# Nanobody substitutions against UPF0102 protein E2O90_08410

The target is UPF0102 protein E2O90_08410 from Alphaproteobacteria.

Target sequence: MTGRGTHGDRRRQARGRGRRAEALAALFLVCKGYRIVERSFRTRGGEIDIVALRGKTLAMVEVKYRARKADAAWSITPAQRRRIALCARGFIAAHPRFAGHYIRFDAVLMAPWRPPTHLRDAWRC

Starting nanobody, numbered sequentially rather than by an antibody scheme: QVQLVESVGGLVQPGDSLRLSCAASGPNFDDLSMAWFRQVPGKEREFVSHIHSAGFLLYADSVEGRFTISRDSAKRTVYLQMNTLAPEDTAAYYCAAVLNGDDPVRDPKSYDSWGQGTLVTVSS

Predicted starting complex, target first:
């Protein structure tokens, strides 16, 4: 019971922190004038943490969080970028009203020692 | 205003490696986001790599896997390790910096401070 229970507790804690970070990132974007269109949009090929709208731009937002400064540097892998791009195409297919919008891929950086940071146009597909 | 000084570039052969450095003087180094751009005469500056003050790293598709950006806070220096160089990497390389920017990171206009540039030539 000991090892499995402890491992399961860490996973539940990590999922809880990720959900809080995503919720705070969404609130941060609202304060910047974005409308949150969707959260945790999933397809077979991937997931988009936040789909946010402002003007004619539909931002596909990846939320990254880092618990401590000593942790490894953060990035978005090519495999993850490909999965997000595929998922974005699925989102547009499911929401044709956005067919004329510009698609932008953003990151929001969350860390307990600093305010949220919005990296616009962080990668392109 | 932050002042940026790039290392001397060089003439190298295809497949070689070269490391560029960019020393920053001025306040608030740990709050700077820094980037490398490159320019071929007659063309616009091209994004190469970015290191955000929070430690988030970005690369242009053309250099990902070959180039590595890093930071040394004690030396107040950002590095660009360039591996597997090819003739198409020949350019003037510029270091750039911005404090607390919320502008698009791939746009040269997002950066307030620039180095003088350093020439890297990869022979054909």
């Amino acid at each position: 019971m000991t090892g499995r229970g402890t491992h399961g507790d860490r996973r539940r804690q990590a999922r809880g922190r990720g959900r809080r970070a995503e919720a705070l990132a969404a609130l941060f974007l609202v304060c910047k004038g974005y409308r949150i269109v969707e959260r945790s949009f999933r397809t077979r090929g991937g997931e988009i943490d936040i789909v946010a709208l402002r003007g004619k731009t539909l931002a596909m937002v990846e939320v990254k969080y880092r618990a401590r400064k000593a942790d490894a540097a953060w990035s978005i892998t090519p495999a993850q970028r490909r999965r997000i791009a595929l998922c974005a195409r699925g989102f547009i297919a499911a929401h044709p009203r956005f067919a004329g919008h510009y698609i932008r891929f953003d990151a929001v950086l969350m860390a307990p020692w600093r305010p949220p940071t919005h990296l616009r146009d962080a990668w392109r597909c | 205003q932050v002042q940026l000084v790039e290392s001397v570039g060089g003439l190298v052969q295809p497949g070689d490696s070269l490391r560029l450095s960019c020393a920053a003087s001025g306040p608030n180094f740990d709050d700077l986001s820094m980037a490398w751009f490159r320019q071929v005469p007659g063309k616009e500056r091209e994004f190469v790599s970015h290191i955000h003050s929070a430690g988030f790293l970005l690369y242009a598709d053309s250099v990902e896997g070959r180039f590595t950006i890093s930071r040394d806070s004690a030396k107040r220096t950002v590095y660009l390790q360039m591996n597997t160089l090819a003739p198409e990497d020949t350019a003037a390389y510029y270091c750039a910096a911005v404090l607390n920017g919320d502008d698009p990171v791939r746009d040269p206009k997002s950066y307030d401070s620039w180095g003088q540039g350093t020439l890297v030539t990869v022979s054909s």

All structures here are computer models, and the effects on binding are predicted from them, not measured.

## Trial 1: p.Ser53Asp + p.Arg106Asp

The starting nanobody is the first baseline. Its Ser53, in CDR2, hydrogen-bonds to target Arg114, and its Arg106, in CDR3, lies near the similarly charged target Arg124. Applied to this binder, the substitutions are predicted to be detrimental to binding and are dropped.

Each aspartate only grazes its neighbouring arginine, and binder Glu64 loses its salt bridge to target Arg81. Opposite charges apparently offer little when they fail to pair.

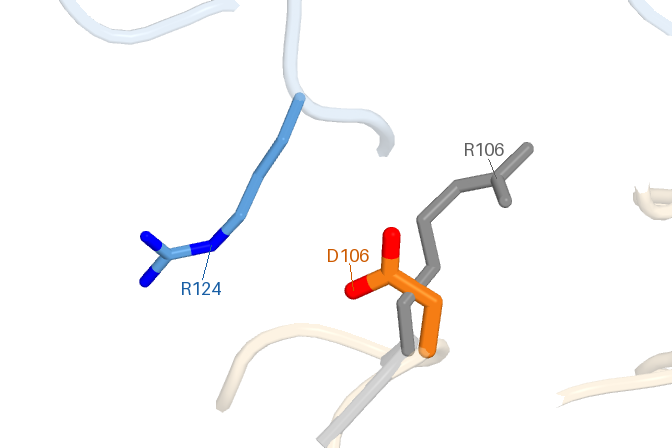
p.Arg106Asp beside target Arg124, with the old binder laid onto the new pose (old side chain gray, new one orange, target residues blue). These views use one predicted model apiece and draw its polar contacts as dashes; the discussion ignores those that don't recur across predictions.

## Trial 2: p.Ser53Asp + p.Phe56Tyr

In CDR2, Ser53 bonds to target Arg114, while Phe56 rests against target Lys64, Trp74, Ser75, Ile76, Leu109 and Leu119. In the model, the pair renders the binder less sticky, so the baseline stands.

Asp53 now forms a salt bridge with Arg114. Tyr56 reaches target Ala107 but leaves Lys64, Ser75 and Ile76. Its hydroxyl may fit poorly in this largely hydrophobic patch, though either substitution could be responsible.

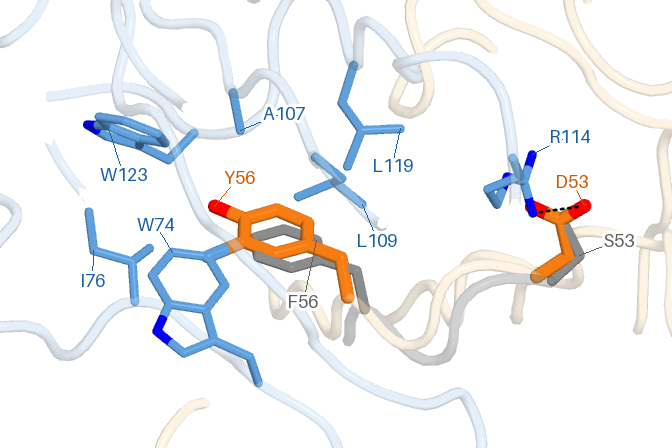
p.Phe56Tyr + p.Ser53Asp with target Trp74, Ile76, Ala107, Leu109, Arg114 and Leu119.

## Trial 3: p.Phe56Leu + p.Pro104Asn

Binder Phe56 occupies the patch around target Trp74, and CDR3 Pro104 leans on target Arg120. After these substitutions, the binder is expected to hold on more tightly than the baseline does, and both are carried forward.

Leu56 keeps contact with target Trp74 and Leu109, while Asn104 only brushes target Arg120 and Asp121. Binder Ala54 and Leu57 gain packing against Leu109 and Trp74, respectively. A smaller hydrophobic residue may let CDR2 settle closer, but the two effects cannot be separated.

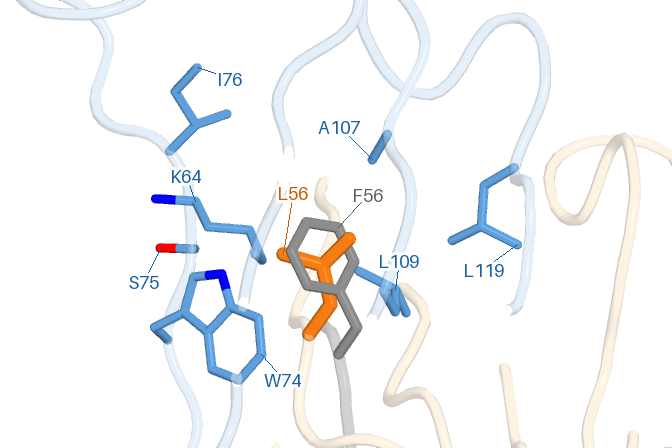
p.Phe56Leu among target Lys64, Trp74, Ser75, Ile76, Leu109 and Leu119.

## Trial 4: p.Ala54Trp + p.Leu57Tyr

CDR2 Ala54 touches target Leu109 and Arg114, and its backbone bonds to target Arg66. Binder Leu57 contacts target Ala73 and Trp74, pairing with the latter's backbone. Predicted binding after the substitutions is weaker, and neither is kept.

Trp54 spreads onto target Arg68, Lys69 and Ala111 but gives up the Arg66 hydrogen bond. Tyr57 retains the backbone pairing without the Trp74 packing, and binder Leu56 leaves Leu109. The added bulk probably disturbs the loop's fit.

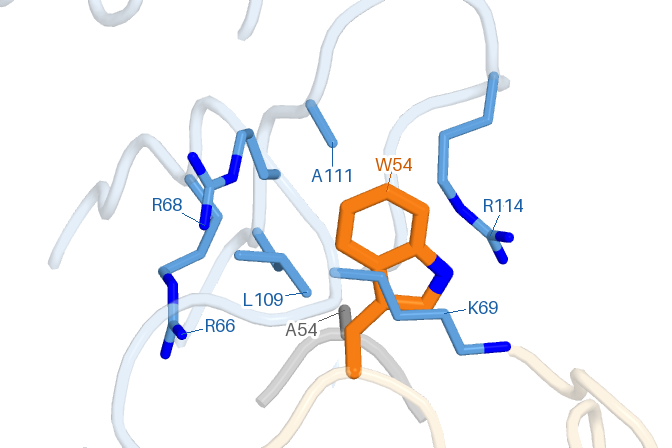
p.Ala54Trp with target Arg66, Arg68, Lys69, Leu109, Ala111 and Arg114.

## Trial 5: p.Ser53Tyr + p.Gly101Trp

Binder Ser53 bonds to target Arg114, and CDR3 Gly101 skims target Thr117 and Leu119. Relative to the baseline, this pair is predicted to be detrimental to binding and is discarded.

Tyr53 lies against Arg114 and hydrogen-bonds to Thr117, but Trp101 scarcely reaches target Pro116. Binder Ala54 loses its packing against target Leu109 and Arg114, so the large rings may displace more than they contribute.

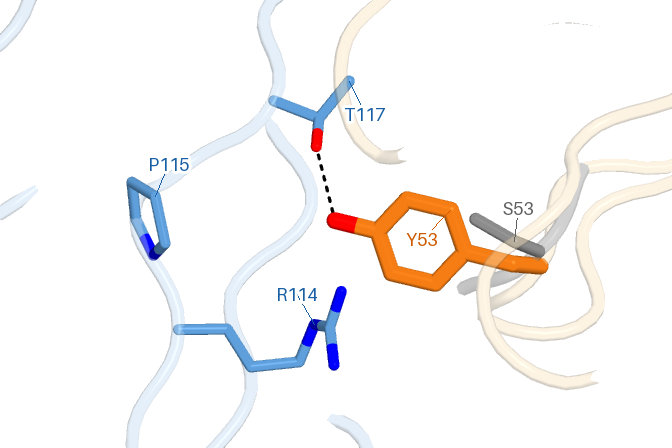
p.Ser53Tyr near target Arg114, Pro115 and Thr117.

## Trial 6: p.Leu56Tyr + p.Gly101Asn

Binder Leu56 sits on target Trp74 and Leu109, while binder Gly101 lightly touches target Thr117 and Leu119. Applied here, the substitutions are predicted to harm binding, leaving the baseline unchanged.

Asn101 remains as peripheral as glycine. Tyr56 adds target Ser75 and Leu119, yet binder His52 and Ala54 come away from Leu109, and binder Leu57 loses its Trp74 packing. An aromatic ring here seems to gain contacts at its neighbours' expense.

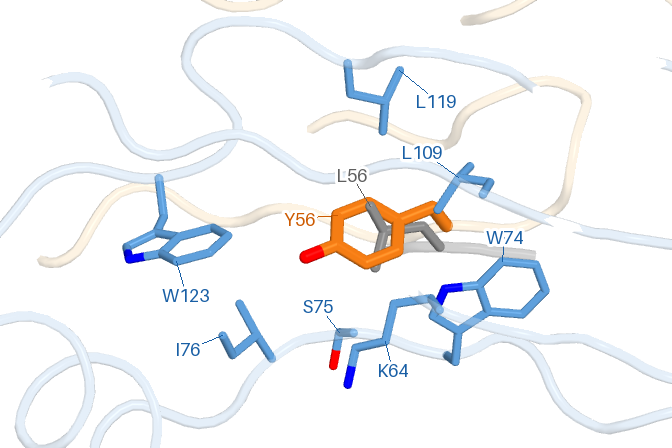
p.Leu56Tyr with target residues including Trp74, Ser75, Leu109 and Leu119.

## Trial 7: p.His52Leu + p.Arg106Ala

CDR2 His52 nestles against target Leu109, Thr117 and Leu119, and binder Arg106 is close to target Arg124. The pair renders the modelled binder far less sticky and is dropped.

The variant cannot be placed reliably on the target, so no contacts explain the loss. The flat, polar histidine ring, the long arginine or both may be hard to replace.

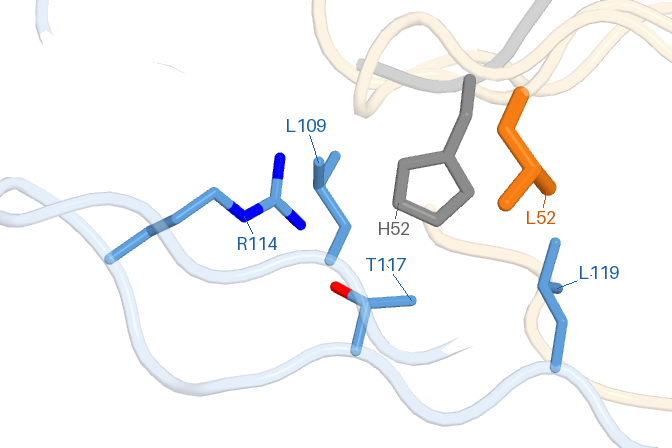
p.His52Leu with target Leu109, Arg114, Thr117 and Leu119.

## Trial 8: p.Ser53Asn + p.Leu56Thr

Binder Ser53 bonds to target Arg114, and binder Leu56 covers target Trp74 and Leu109. After the substitutions, the binder is expected to hold on far more loosely than the baseline, which stays in place.

Asn53 preserves the hydrogen bond, and Thr56 keeps leucine's partners and adds target Leu119. Binder Ala54 and Leu57 lose packing against Arg114 and Trp74, respectively. Short, polar threonine may suit the hydrophobic patch poorly, but the contacts do not explain so large a drop.

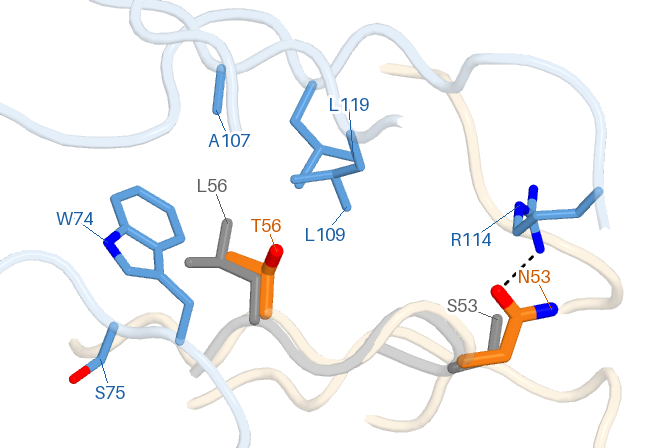
p.Leu56Thr + p.Ser53Asn with target Trp74, Leu109, Arg114 and Leu119.

## Trial 9: p.Leu57Val + p.Asn100Glu

Binder Leu57 lies along target Ala73 and Trp74, and CDR3 Asn100 just reaches target Arg114. Computed binding after the substitutions is about the same, and they are not adopted.

Val57 keeps only the backbone bond to Trp74. Glu100 makes a salt bridge with Arg114, while binder Ser53 loses its bond to that residue. Gains and losses plausibly cancel.

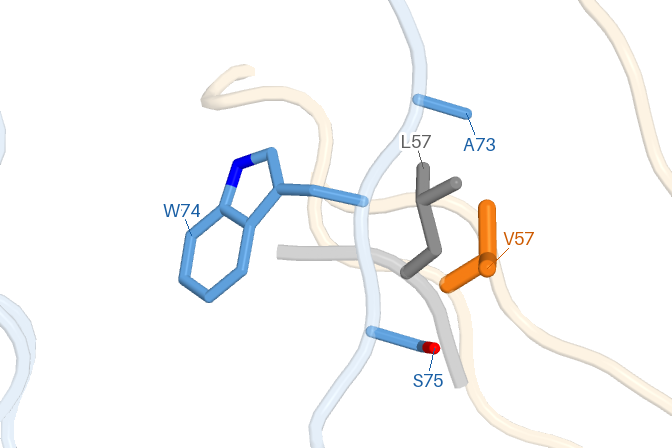
p.Leu57Val beside target Ala73, Trp74 and Ser75.

## Trial 10: p.Met34Val + p.Asp103Ile

CDR1 Met34 has no consistent target contact. CDR3 Asp103 pairs with the backbone of target His118 and Arg120 and forms a salt bridge with Arg120. Relative to the baseline, the substitutions are predicted to be beneficial for binding, and both are carried forward.

Ile103 keeps the backbone bonds and trades the salt bridge for contact with target Leu119. Binder Val105 also meets Leu119, and binder Asn104 settles against Arg120. Isoleucine favors extended backbones and may steady CDR3 along this target strand. Val34 stays off the interface, though it could contribute indirectly.

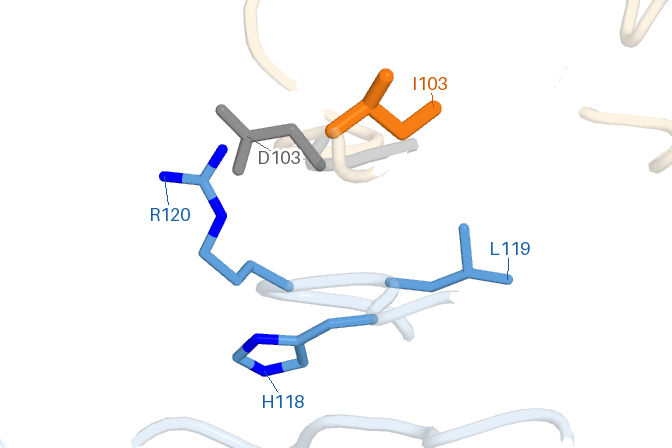
p.Asp103Ile alongside target His118, Leu119 and Arg120.

## Trial 11: p.Gly55Tyr + p.Arg106Leu

CDR2 Gly55 pairs with the backbone of target Trp74. In this baseline, binder Arg106 lies against target Asp121 and Arg124, forming a salt bridge with Asp121 and a hydrogen bond to its backbone. Applied to this binder, the pair is predicted to be highly detrimental to binding and is discarded.

Tyr55 keeps the backbone bond and reaches target Arg66, Leu109 and Trp113. Leu106 preserves the packing but cannot make arginine's polar bonds. Their loss is a plausible cause, as is strain from replacing a flexible glycine.

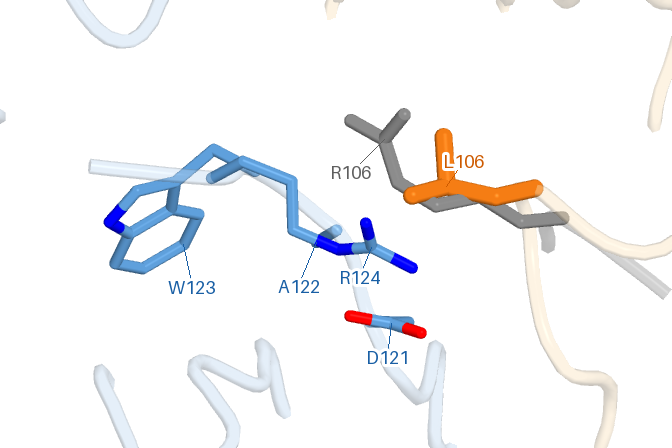
p.Arg106Leu with target Asp121, Ala122, Trp123 and Arg124.

## Trial 12: p.Ala54Ser + p.Val98Thr

The backbone of binder Ala54 now bonds to target Trp74, while CDR3 Val98 makes no lasting target contact. In the model, the substitutions render the binder stickier, and both enter the baseline.

Ser54 makes the same bond, and Thr98 remains away from the target. New hydrogen bonds appear elsewhere, from binder His52 to target Thr117 and between the backbones of binder Gly101 and target His118. Either substitution may act by subtly repositioning the loops.

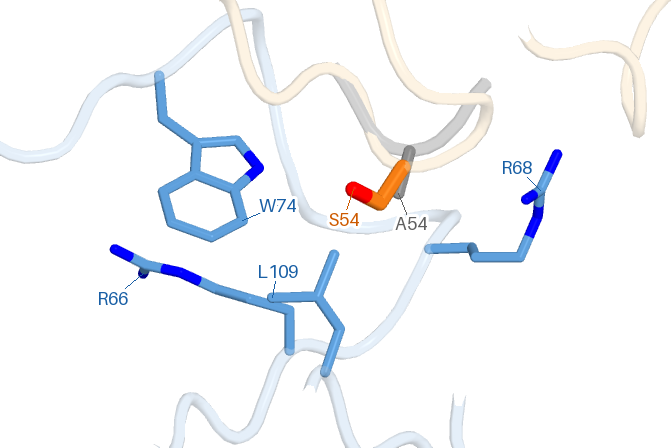
p.Ala54Ser near target Arg66, Arg68, Trp74 and Leu109.

## Trial 13: p.Asp31Glu + p.Ser54Thr

CDR1 Asp31 grazes target Arg114, and binder Ser54 bonds through its backbone to target Trp74. After the substitutions, the binder is expected to hold on about as tightly as the baseline, which is retained.

Glu31 only brushes target Arg68 and Arg114. Thr54 keeps the backbone bond and leans on Arg68, but binder His52 loses its bond to target Thr117, perhaps offsetting that gain.

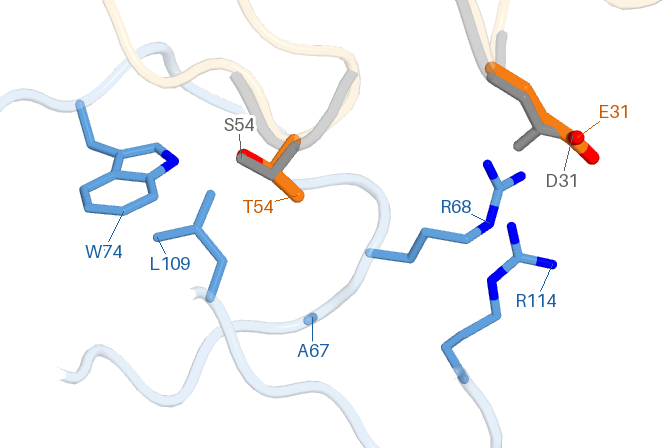
p.Ser54Thr + p.Asp31Glu with target Ala67, Arg68, Trp74, Leu109 and Arg114.

## Trial 14: p.Leu56Glu + p.Gly101Arg

Binder Leu56 contacts target Trp74, Ser75 and Leu109, and binder Gly101 pairs with the backbone of target His118. Predicted binding after the substitutions is weaker, so both are dropped.

Glu56 makes only glancing contacts, and binder Ser54 loses its bond to Trp74. Arg101 keeps the pairing and hydrogen-bonds to target Thr117 and the backbone of target Pro115, though it approaches the positive target Arg114. A carboxylate is costly to strip of water and probably suits the hydrophobic patch badly.

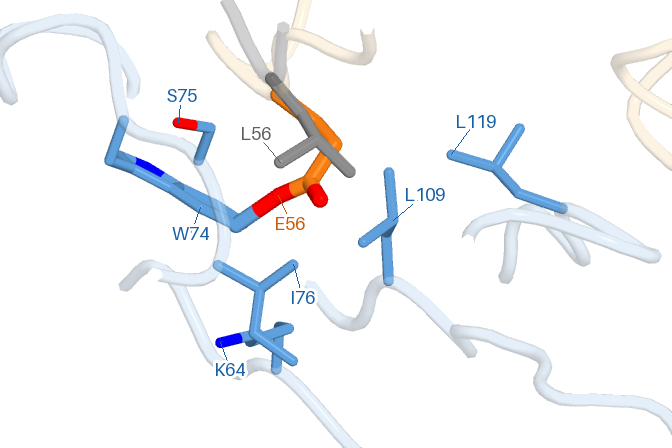
p.Leu56Glu among target Lys64, Trp74, Ser75, Ile76, Leu109 and Leu119.

## Trial 15: p.Asp31Leu + p.Gly101Arg

Binder Asp31 sits at the fringe of target Arg114, and binder Gly101 bonds to the backbone of target His118. Relative to the baseline, the pair is predicted to be neutral for binding and is not kept.

Leu31 stays marginal. Arg101 repeats its trial 14 contacts, possibly offset by repulsion from Arg114 and the lost bond between binder His52 and target Thr117. Its tolerance here points to Glu56 as the main liability in trial 14.

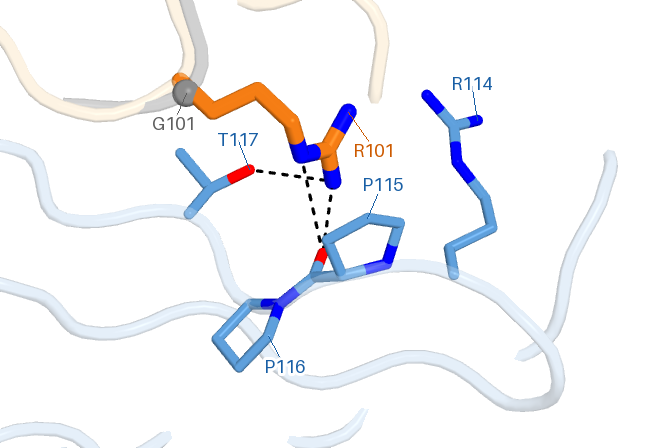
p.Gly101Arg beside target Arg114, Pro115, Pro116 and Thr117.

## Trial 16: p.Gly55Arg + p.Leu56Met

Binder Gly55 pairs with the backbone of target Trp74, and binder Leu56 rests on target Trp74, Ser75 and Leu109. Applied together, the substitutions are predicted to be neutral for binding, and the baseline stands.

Arg55 keeps the pairing, touches target Asp71 and Ala72, and bonds to the Asp71 backbone. Met56 retains leucine's contacts and adds target Lys64 and Ile76. Both seem to fit, but the cost of ordering flexible side chains may absorb the gain.

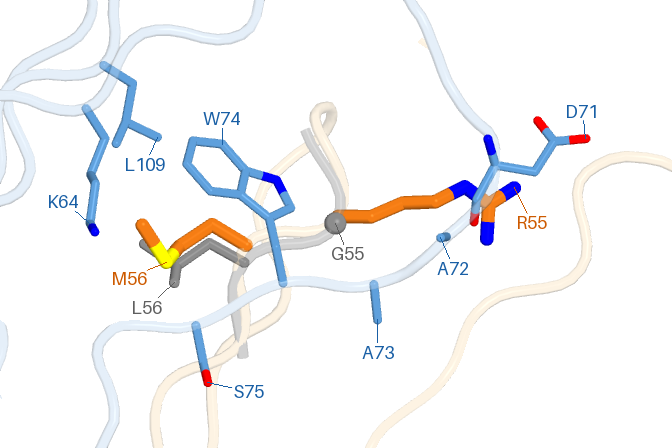
p.Leu56Met + p.Gly55Arg with target Lys64, Asp71, Ala72, Trp74, Ser75 and Leu109.

## Trial 17: p.Asp31Ser + p.Ser110Tyr

Binder Asp31 and CDR3 Ser110 make faint contact with target Arg114 and Arg120, respectively. The substitutions leave the modelled binder about as sticky as before and are not adopted.

Ser31 has no regular target partner, and Tyr110 lies against Arg120, while binder His52 loses its bond to target Thr117. These peripheral positions appear to offer little net gain.

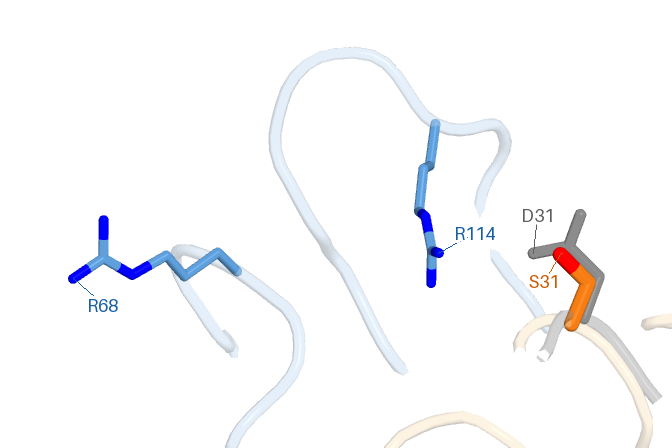
p.Asp31Ser with target Arg68 and Arg114.

## Final design and what the target favors

The best design is the baseline from trial 12, carrying p.Met34Val + p.Ala54Ser + p.Phe56Leu + p.Val98Thr + p.Asp103Ile + p.Pro104Asn. It is predicted to bind far better than the starting nanobody, with a confidently modelled interface.

Final sequence: QVQLVESVGGLVQPGDSLRLSCAASGPNFDDLSVAWFRQVPGKEREFVSHIHSSGLLLYADSVEGRFTISRDSAKRTVYLQMNTLAPEDTAAYYCAATLNGDINVRDPKSYDSWGQGTLVTVSS

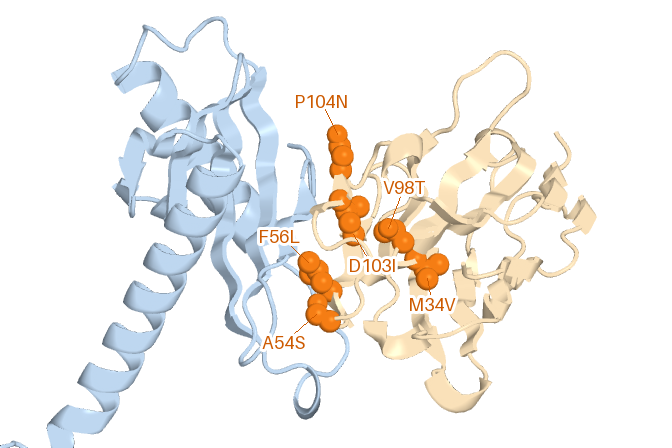
The whole final complex, with the target pale blue, the binder pale orange and side chains that differ from the start as orange spheres.

The predictions favor backbone pairing supported by modest hydrophobic side chains. Binder residues 54, 55 and 57 bond through their backbones to target Trp74, while binder residues 101, 103 and 105 pair with the target strand at His118 and Arg120. Salt bridges add support, from binder Asp102 to target Lys32 and Arg120 and from framework Glu64 to target Arg81.

Because substitutions come in pairs, individual preferences are inferences. In CDR2, the models favor His52 against target Leu109, Thr117 and Leu119, serine at 53, a small residue such as serine or threonine at 54, and leucine or methionine at 56. In CDR3, they favor isoleucine at 103 over target Leu119, and Arg106 reaching target Asp121 despite the nearby target Arg124.

Designs are predicted to fare worse when they replace binder His52, Ser53 or Arg106, put tyrosine, threonine or glutamate at 56, or add large aromatic rings at 53 to 55. Extra contacts or a new salt bridge do not by themselves improve predicted binding: the favored side chains are those that let both loops lie snugly against the target.